Shaping a nanobody for a cupin surface

How does a binder grip a surface made largely of loops, where acidic side chains sit among prolines, aromatic rings and a few positive charges? Polar groups that lose their water need new partners, and nonpolar patches need side chains that fit them. That is the problem posed by this site on a quercetin dioxygenase-like cupin family protein from Novispirillum itersonii. All structures and outcomes here are computer predictions, and none was measured in a laboratory.

Target sequence: MAINLISLAHTLPKEWQGHRAGSLEGTALKLFRMEGTALPEECHPDYTEIFIVLEGEMHLVVNGETETLRAGDMRHIPPSTPHSVLAGSRGVLMILDNEPA

Starting nanobody (VHH): QVQLQESGGGLVQPGGSLRLSCAASGTPVNLYTMGWYRQAPGKERELVASISGGGKPYYAESVEGRFTISRDNVKNTLYLQMNSLKPEDTAMYYCRDRFSVSWGQGTQVTVSS

The predicted pose of the binder on its target:
Amino acid sequence: MAINLISLAHTLPKEWQGHRAGSLEGTALKLFRMEGTALPEECHPDYTEIFIVLEGEMHLVVNGETETLRAGDMRHIPPSTPHSVLAGSRGVLMILDNEPA
Amino acid sequence: QVQLQESGGGLVQPGGSLRLSCAASGTPVNLYTMGWYRQAPGKERELVASISGGGKPYYAESVEGRFTISRDNVKNTLYLQMNSLKPEDTAMYYCRDRFSVSWGQGTQVTVSS
């Protein structure tokens, strides 16, 4: 049965509450709703993440440089790459990574 | 509701050690990257150390070699071992799940003679 990820994201009870929408060979597909709250800088030394904006826009800082991602945009975050999410980001984000279940 | 409670701060002399604890509920400490942050008076909050879900740590340059982040998945608790403390480490320390949208009260670390 097909799943609409945007509709699913809007059923989540909290902004930034992760939902595992699926996996493929060790890569988890995690779904989030954004409602304007910033996330502080973080850094992942042992894996790559891929950010995919499905709806709205995300104001992302990567290595100190701000980028705005809109629906349909994808961004790789390599290992050991500091990044943060600025306030005002709104919509639906999917993250691909290999963090434990 | 994710709840994080920091503890273990205090007053120590330069060169001393402290171990901070972060008791978590509402999220496993190994689900997402967890981090320790600090904020000195008049400064912005900064990332000090983080540990990925897979257990690999990251450290800010200013603390590399002196601080060690770890966790106990059974107690669902995150730790920061702080050795060779300097006056510059004086700050309120906070733990945070990567996707938490709020900060706890933190635990004060004061390093002075």

Numbering runs sequentially along each chain, with no antibody scheme. Every substitution is in the nanobody, and each mutant is built on and compared with the running best. At first that is the starting design, which cannot be placed reliably on the target.

Q: What does Y58I do in CDR2?

A: It comes out behind in the prediction. A branched aliphatic side chain replaces the tyrosine ring, but neither design docks reliably, so contacts cannot explain the difference.

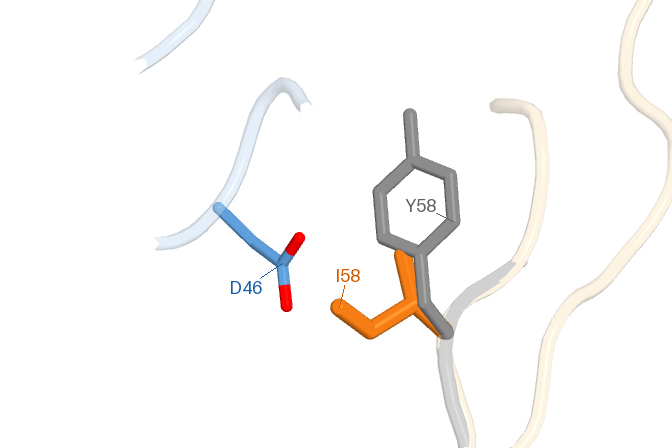
Y58I near target Asp46, with the old binder laid onto the new pose; in close-ups the old side chain is gray, the new one orange and target residues blue. Each close-up shows one of several predicted models, with close polar atoms joined by dashes; the discussion ignores those that don't recur across predictions.

Q: How does R96V, in CDR3, fare?

A: The prediction puts this mutant behind. Valine removes both the charge and the reach of arginine. With no dependable pose before or after, the cause is unknown.

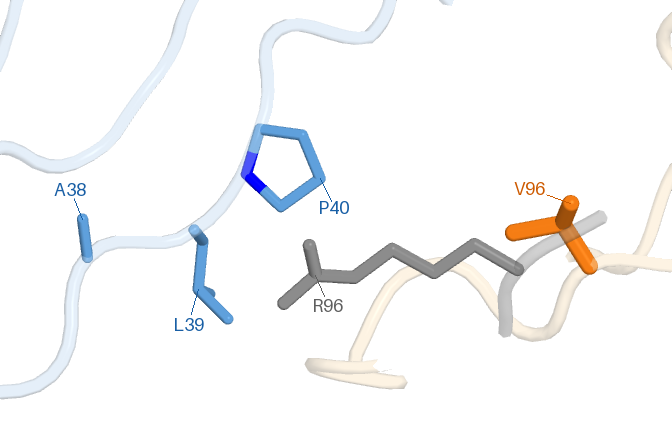
R96V with target Ala38, Leu39 and Pro40.

Q: What about T33S in CDR1?

A: It comes out ahead in the prediction and becomes the running best. The nanobody now settles on the target, with its Ser33 hydrogen-bonded to target Tyr47. Serine keeps threonine's hydroxyl but lacks its methyl group, which may let it fit a tight polar spot.

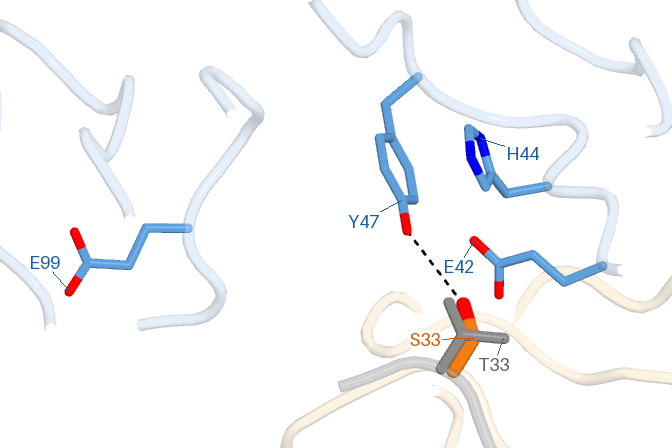
T33S with target Glu42, His44 and Tyr47.

Q: What happens with S33T+S52D, in CDR1 and CDR2?

A: The pair falls far behind in the prediction. Binder Ser33 had a hydrogen bond to target Tyr47, and binder Ser52 had one to target Asp46, but the mutant has no reliable pose. An aspartate beside Asp46 would plausibly be repelled, although the restored threonine may also contribute.

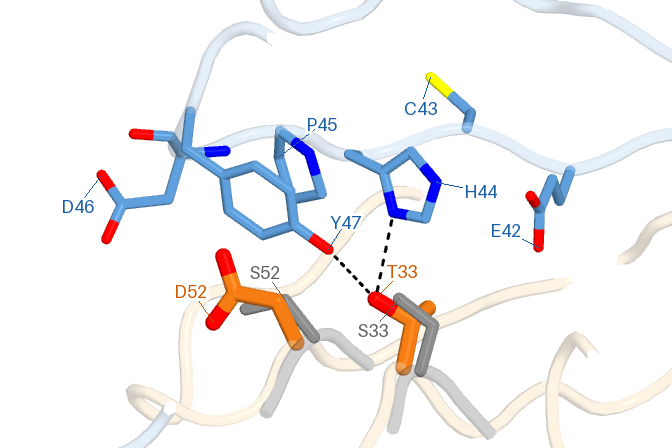
S33T+S52D with target Glu42, Asp46 and Tyr47.

Q: How does the CDR2 pair S52R+K56I compare?

A: The prediction places it ahead, and both substitutions carry forward. Where Ser52 bonded to target Asp46, Arg52 forms a salt bridge with target Asp97, lies against Tyr47 and hydrogen-bonds to Asn98, including its backbone. It also comes close to the like charge of target Lys30.

Binder Ile56 covers target Pro45 and Asp46 as the lysine did, and adds a backbone hydrogen bond to Asp46. Binder Ser33 switches its hydrogen bond from target Tyr47 to Glu42. Arginine's reach and charge seem suited to this acidic region, but the credit cannot be divided between the substitutions.

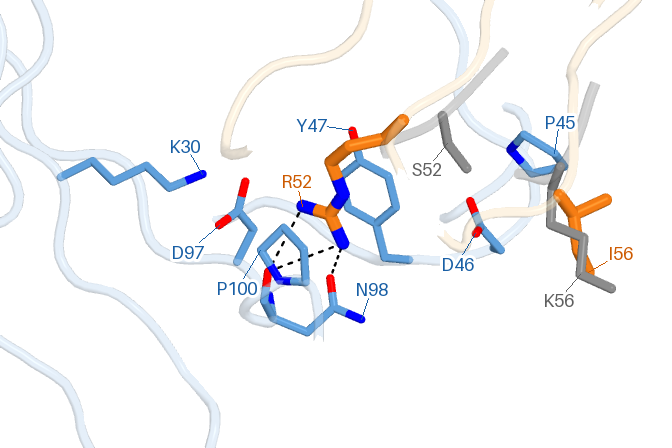
S52R+K56I with target Pro45, Asp46, Tyr47, Asp97 and Asn98.

Q: What comes of P57S+R96Y, in CDR2 and CDR3?

A: This mutant comes out far behind in the prediction and no longer docks convincingly. Binder Pro57 only grazed target Pro45, while binder Arg96 rested against target Pro40. Removing proline might loosen CDR2, or tyrosine might fit poorly; the pair cannot tell us which.

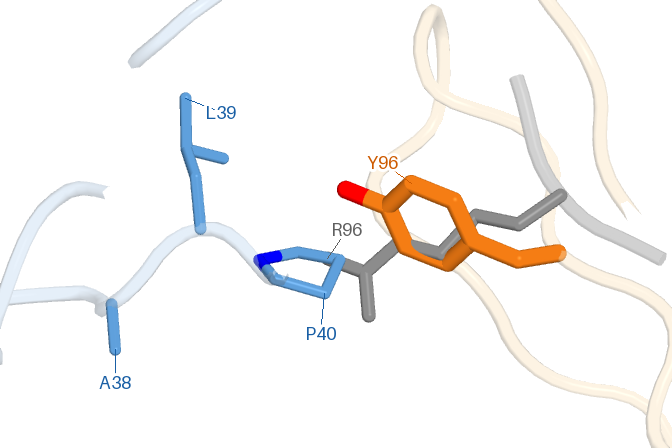
R96Y with target Ala38, Leu39 and Pro40.

Q: What is the effect of S33K in CDR1?

A: It lands far behind in the prediction. Binder Ser33 was hydrogen-bonded to target Glu42, and with lysine the pose becomes uncertain. A positive charge looks like a natural partner for glutamate, but there is probably too little room for so long a side chain.

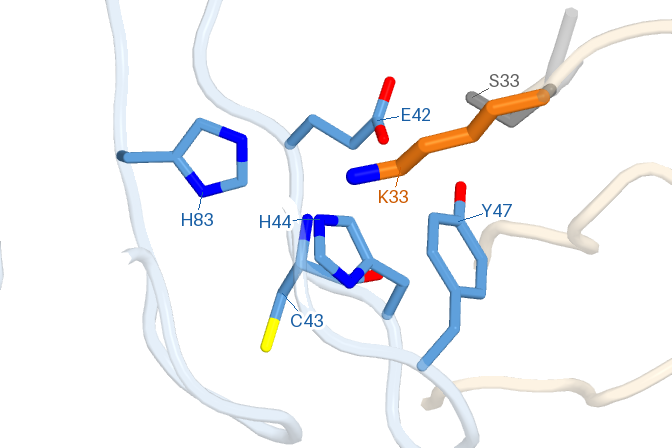
S33K laid onto the earlier design's pose, with target Glu42, His44 and Tyr47.

Q: How does Y32S+F99I fare, in CDR1 and CDR3?

A: The prediction leaves it far behind, without a dependable pose. Binder Tyr32 had hydrogen-bonded to the backbone of target Gly18, and binder Phe99 had nestled against target Trp16, Phe32, Leu39 and Ile95. Serine has much less reach and isoleucine has no flat ring, so either change could be responsible.

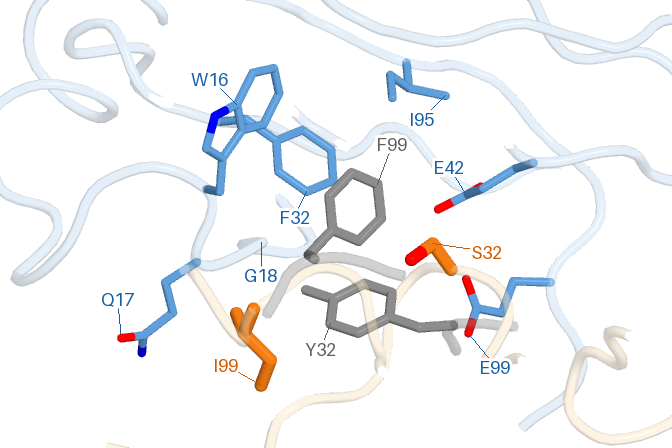
Y32S+F99I with target Trp16, Gly18, Phe32 and Ile95.

Q: And Y32S+R98L, in the same loops?

A: This pair also comes out far behind in the prediction, and its placement is unreliable. Binder Tyr32, with its bond to target Gly18, is again replaced. Binder Arg98 had lain along target Glu42, formed a salt bridge with Glu49 and hydrogen-bonded to His83, and leucine cannot supply such polar bonds. Sharing Y32S with the previous mutant makes that substitution a suspect, without isolating it.

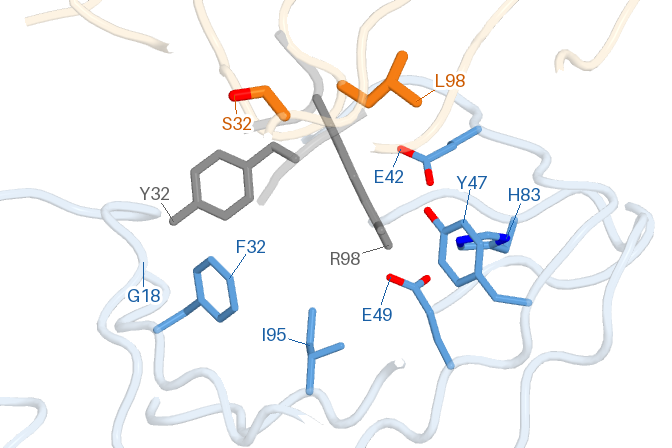
Y32S+R98L laid onto the earlier design's pose, with target Gly18, Glu42, Glu49 and His83.

Q: What does Y58K do in CDR2?

A: In the prediction it drops far behind. Binder Tyr58 sat against target Cys43 and Pro45, whereas the lysine mutant finds no convincing pose. Aromatic faces stack well on proline, and a flexible, charged chain is probably a poor replacement.

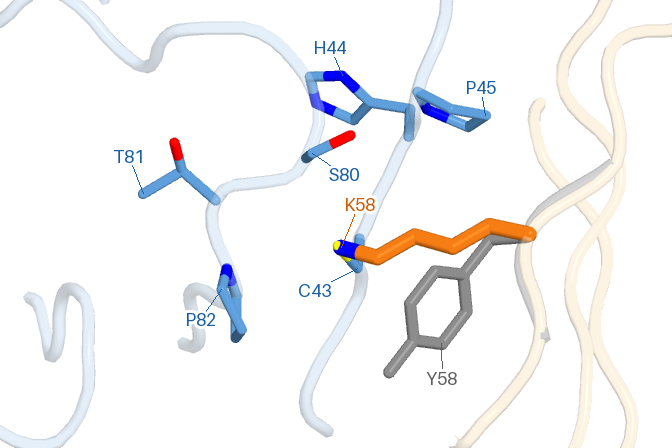
Y58K laid onto the earlier design's pose, with target Cys43, His44 and Pro45.

Q: What happens with R96W in CDR3?

A: It comes out far ahead in the prediction and is the new running best. Arg96 contacted target Pro40, while Trp96 covers both Leu39 and Pro40. The broad indole ring plausibly suits this nonpolar patch.

Other contacts rearrange. Binder Tyr32 gains contact with target Lys30, and binder Ser33 loses its hydrogen bond to target Glu42. Binder Arg98 gives up target Glu42 and the Glu49 salt bridge, bonding to the backbone of Trp16 instead. That salt bridge is evidently not required for a better prediction.

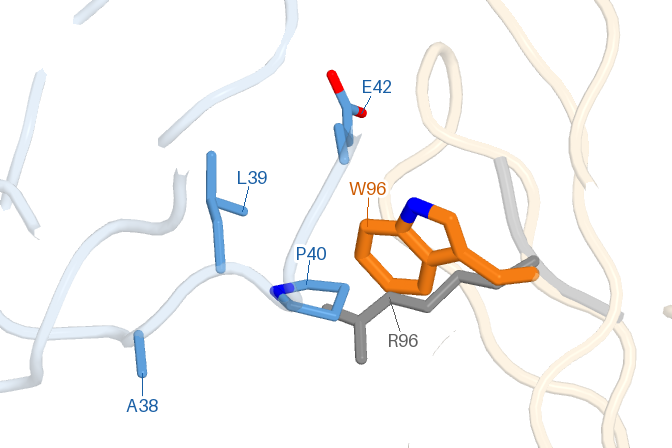
R96W with target Leu39, Pro40 and Glu42.

Q: How does F99H, also in CDR3, compare?

A: The prediction puts it far behind. In the running best, binder Phe99 only brushes target Gln17. His99 hydrogen-bonds to target Asp46 in a shifted pose, where binder Tyr32 loses target Lys30 and binder Trp96 loses target Leu39. The more polar ring may favor a different placement at the expense of contacts elsewhere.

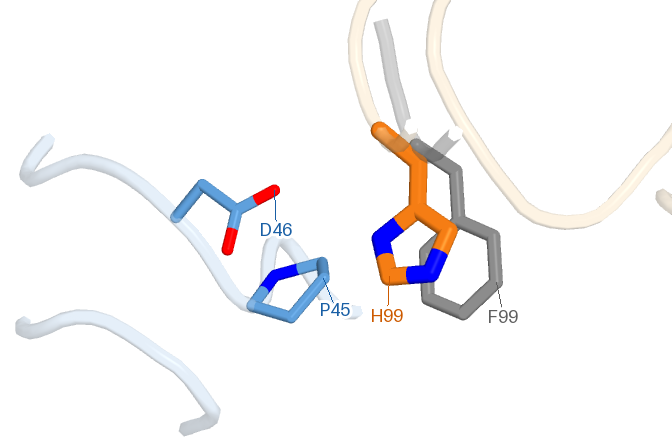
F99H with target Pro45 and Asp46, the old binder laid onto the new pose.

Q: What about L31V+Y32L in CDR1?

A: This mutant trails far behind in the prediction and cannot be placed with confidence. Binder Leu31 had only slight contact with target Glu99, while binder Tyr32 lay against target Gly18 and Lys30. Leucine may be unable to replace the flat tyrosine ring, though the shorter valine could matter too.

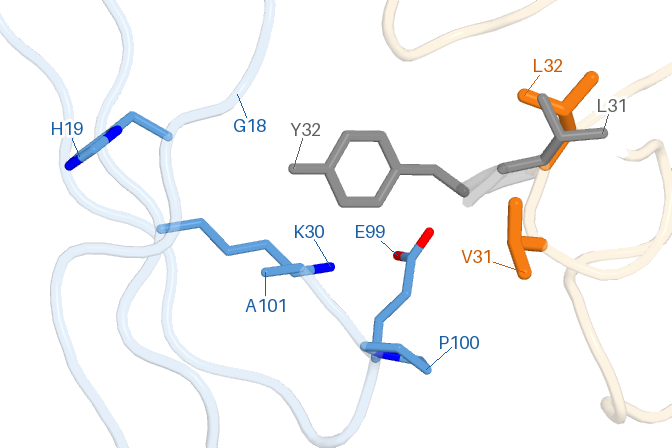
L31V+Y32L laid onto the earlier design's pose, with target Gly18, Lys30 and Glu99.

Q: What is the result of Y32H+F99L, in CDR1 and CDR3?

A: It comes out behind in the prediction. Binder His32 makes no consistent contact with the target, where tyrosine met Gly18 and Lys30. Binder Leu99 skims target Gln17 much as phenylalanine did. The contacts point toward position 32, but do not clear F99L.

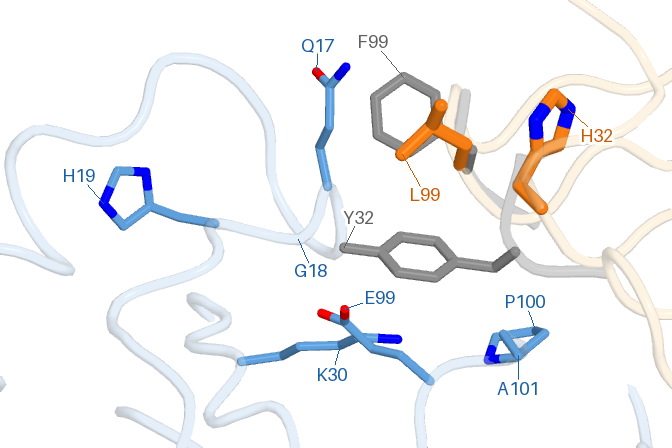
Y32H+F99L with target Gln17, Gly18 and Lys30.

Q: How does G55F+S100E fare, in CDR2 and CDR3?

A: It moves ahead in the prediction, and both substitutions join the running best. Binder Gly55 scarcely reached target Asp46, whereas Phe55 spreads across Asp46, Tyr47, Asn98 and Pro100. Binder Glu100 keeps serine's backbone hydrogen bond to target Lys14.

In CDR1, binder Asn30 gains contact with target Pro100, and binder Leu31 with target Arg20 and Glu99. A ring filling the space beside a tyrosine and a proline is the more visible explanation, but neither substitution is tested alone.

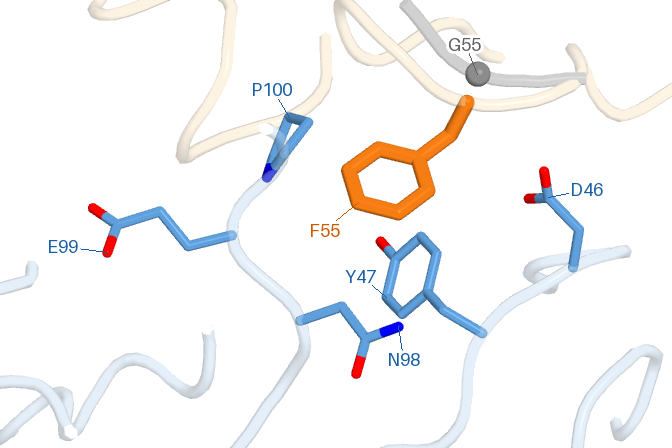
G55F with target Asp46, Tyr47, Asn98 and Pro100.

Q: What does Y58W do in CDR2?

A: It finishes far behind in the prediction. Binder Tyr58 rested on target Cys43 and Pro45, and the tryptophan mutant has no trustworthy pose. Since isoleucine and lysine also fell behind here, the position seems to need tyrosine's particular shape, with neither greasiness nor a larger ring being enough.

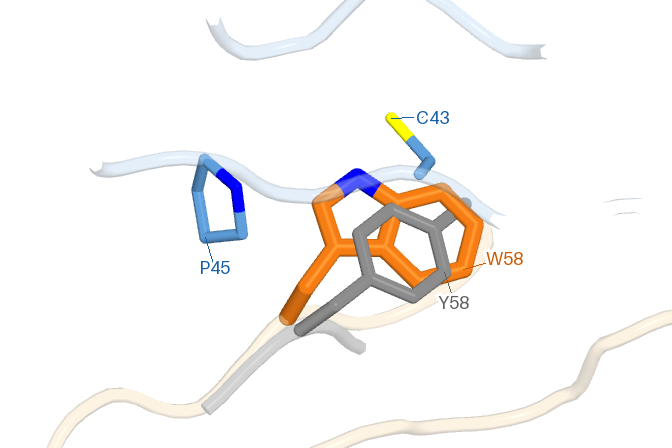
Y58W with target Cys43 and Pro45.

Q: What happens with S33T on its own, in CDR1?

A: The prediction sets it behind. Binder Ser33 lightly touched target Glu42, while Thr33 lightly touches His44 and Tyr47. Binder Glu100 gains a hydrogen bond to target Gln17. However, binder Asn30 loses target Pro100, and binder Leu31 loses both target Arg20 and its backbone hydrogen bond to Lys30. The extra methyl may nudge CDR1 out of place.

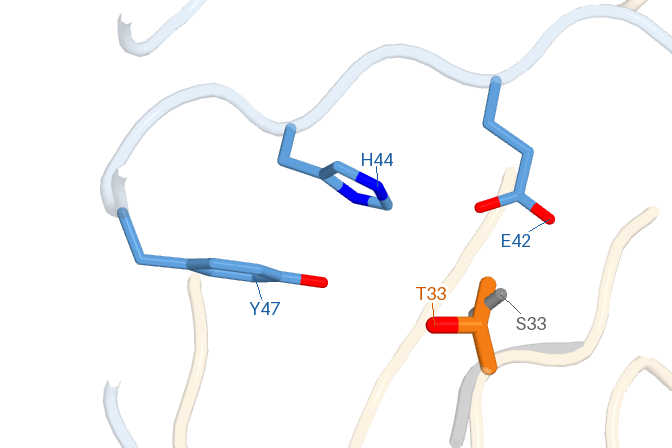
S33T with target Glu42, His44 and Tyr47.

Q: How does Y32N, in CDR1, compare?

A: It comes out far behind in the prediction. Binder Tyr32 lay against target Gly18, Lys30 and Phe32, while Asn32 keeps no stable contact. Binder Asn30 also loses target Pro100, and binder Leu31 loses target Glu99 and its backbone bond to Lys30. This single substitution suggests that the tyrosine helps hold the whole loop against the target.

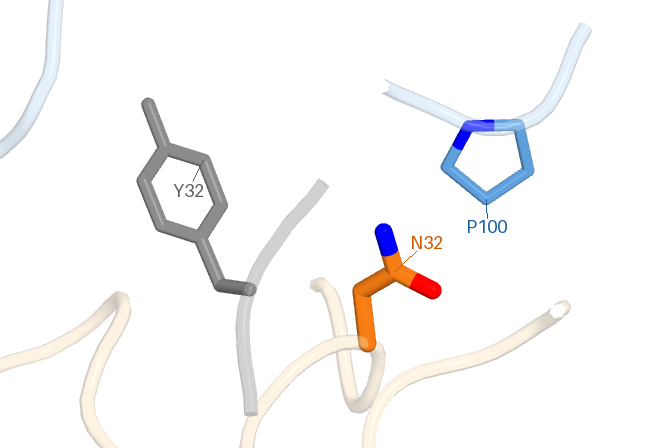
Y32N with target Pro100, the old binder laid onto the new pose.

The overall best design carries T33S+S52R+G55F+K56I+R96W+S100E. It comes out far ahead of the start in the prediction, with a confidently modelled interface.

Final nanobody: QVQLQESGGGLVQPGGSLRLSCAASGTPVNLYSMGWYRQAPGKERELVASIRGGFIPYYAESVEGRFTISRDNVKNTLYLQMNSLKPEDTAMYYCWDRFEVSWGQGTQVTVSS

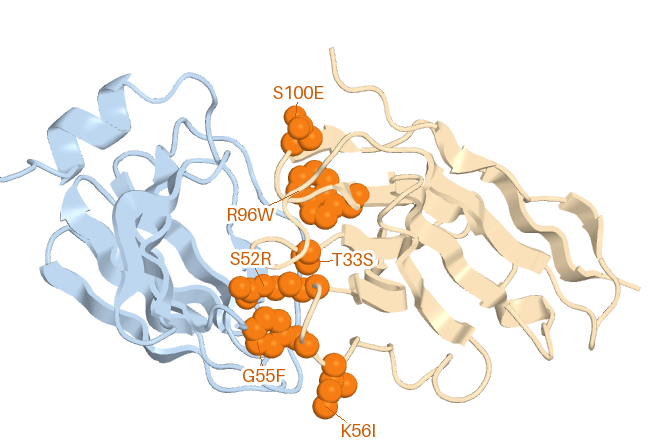
The whole final complex, with the target pale blue, the binder pale orange and side chains that differ from the start as orange spheres.

For this target, the predictions favor well-fitted aromatic rings in all the CDR loops. Binder Trp96 covers target Leu39 and Pro40, with framework Tyr37 and Trp103 also meeting Pro40. Binder Tyr58 sits on target Cys43 and Pro45, and binder Tyr32 on target Gly18, Lys30 and Phe32. Binder Phe55 reaches target Tyr47 and Pro100, though its benefit is seen only together with S100E.

The favored polar contacts include a long, positive side chain at binder position 52 that reaches target Asp97 and Asn98, supported only as a pair with Ile56 against target Pro45 and Asp46. Binder Arg98, Phe99 and Glu100 hold target Trp16, Gln17 and Lys14, respectively, through hydrogen bonds involving backbone. Binder position 33 does best with a small serine.

The predictions argue against threonine or lysine at binder position 33, histidine at 99, and every replacement tried for Tyr32 or Tyr58. Aspartate at 52 is suspect on evidence from a paired change. Ring shape appears to matter as much as size, since tryptophan is strongly favored at 96 and strongly disfavored at 58.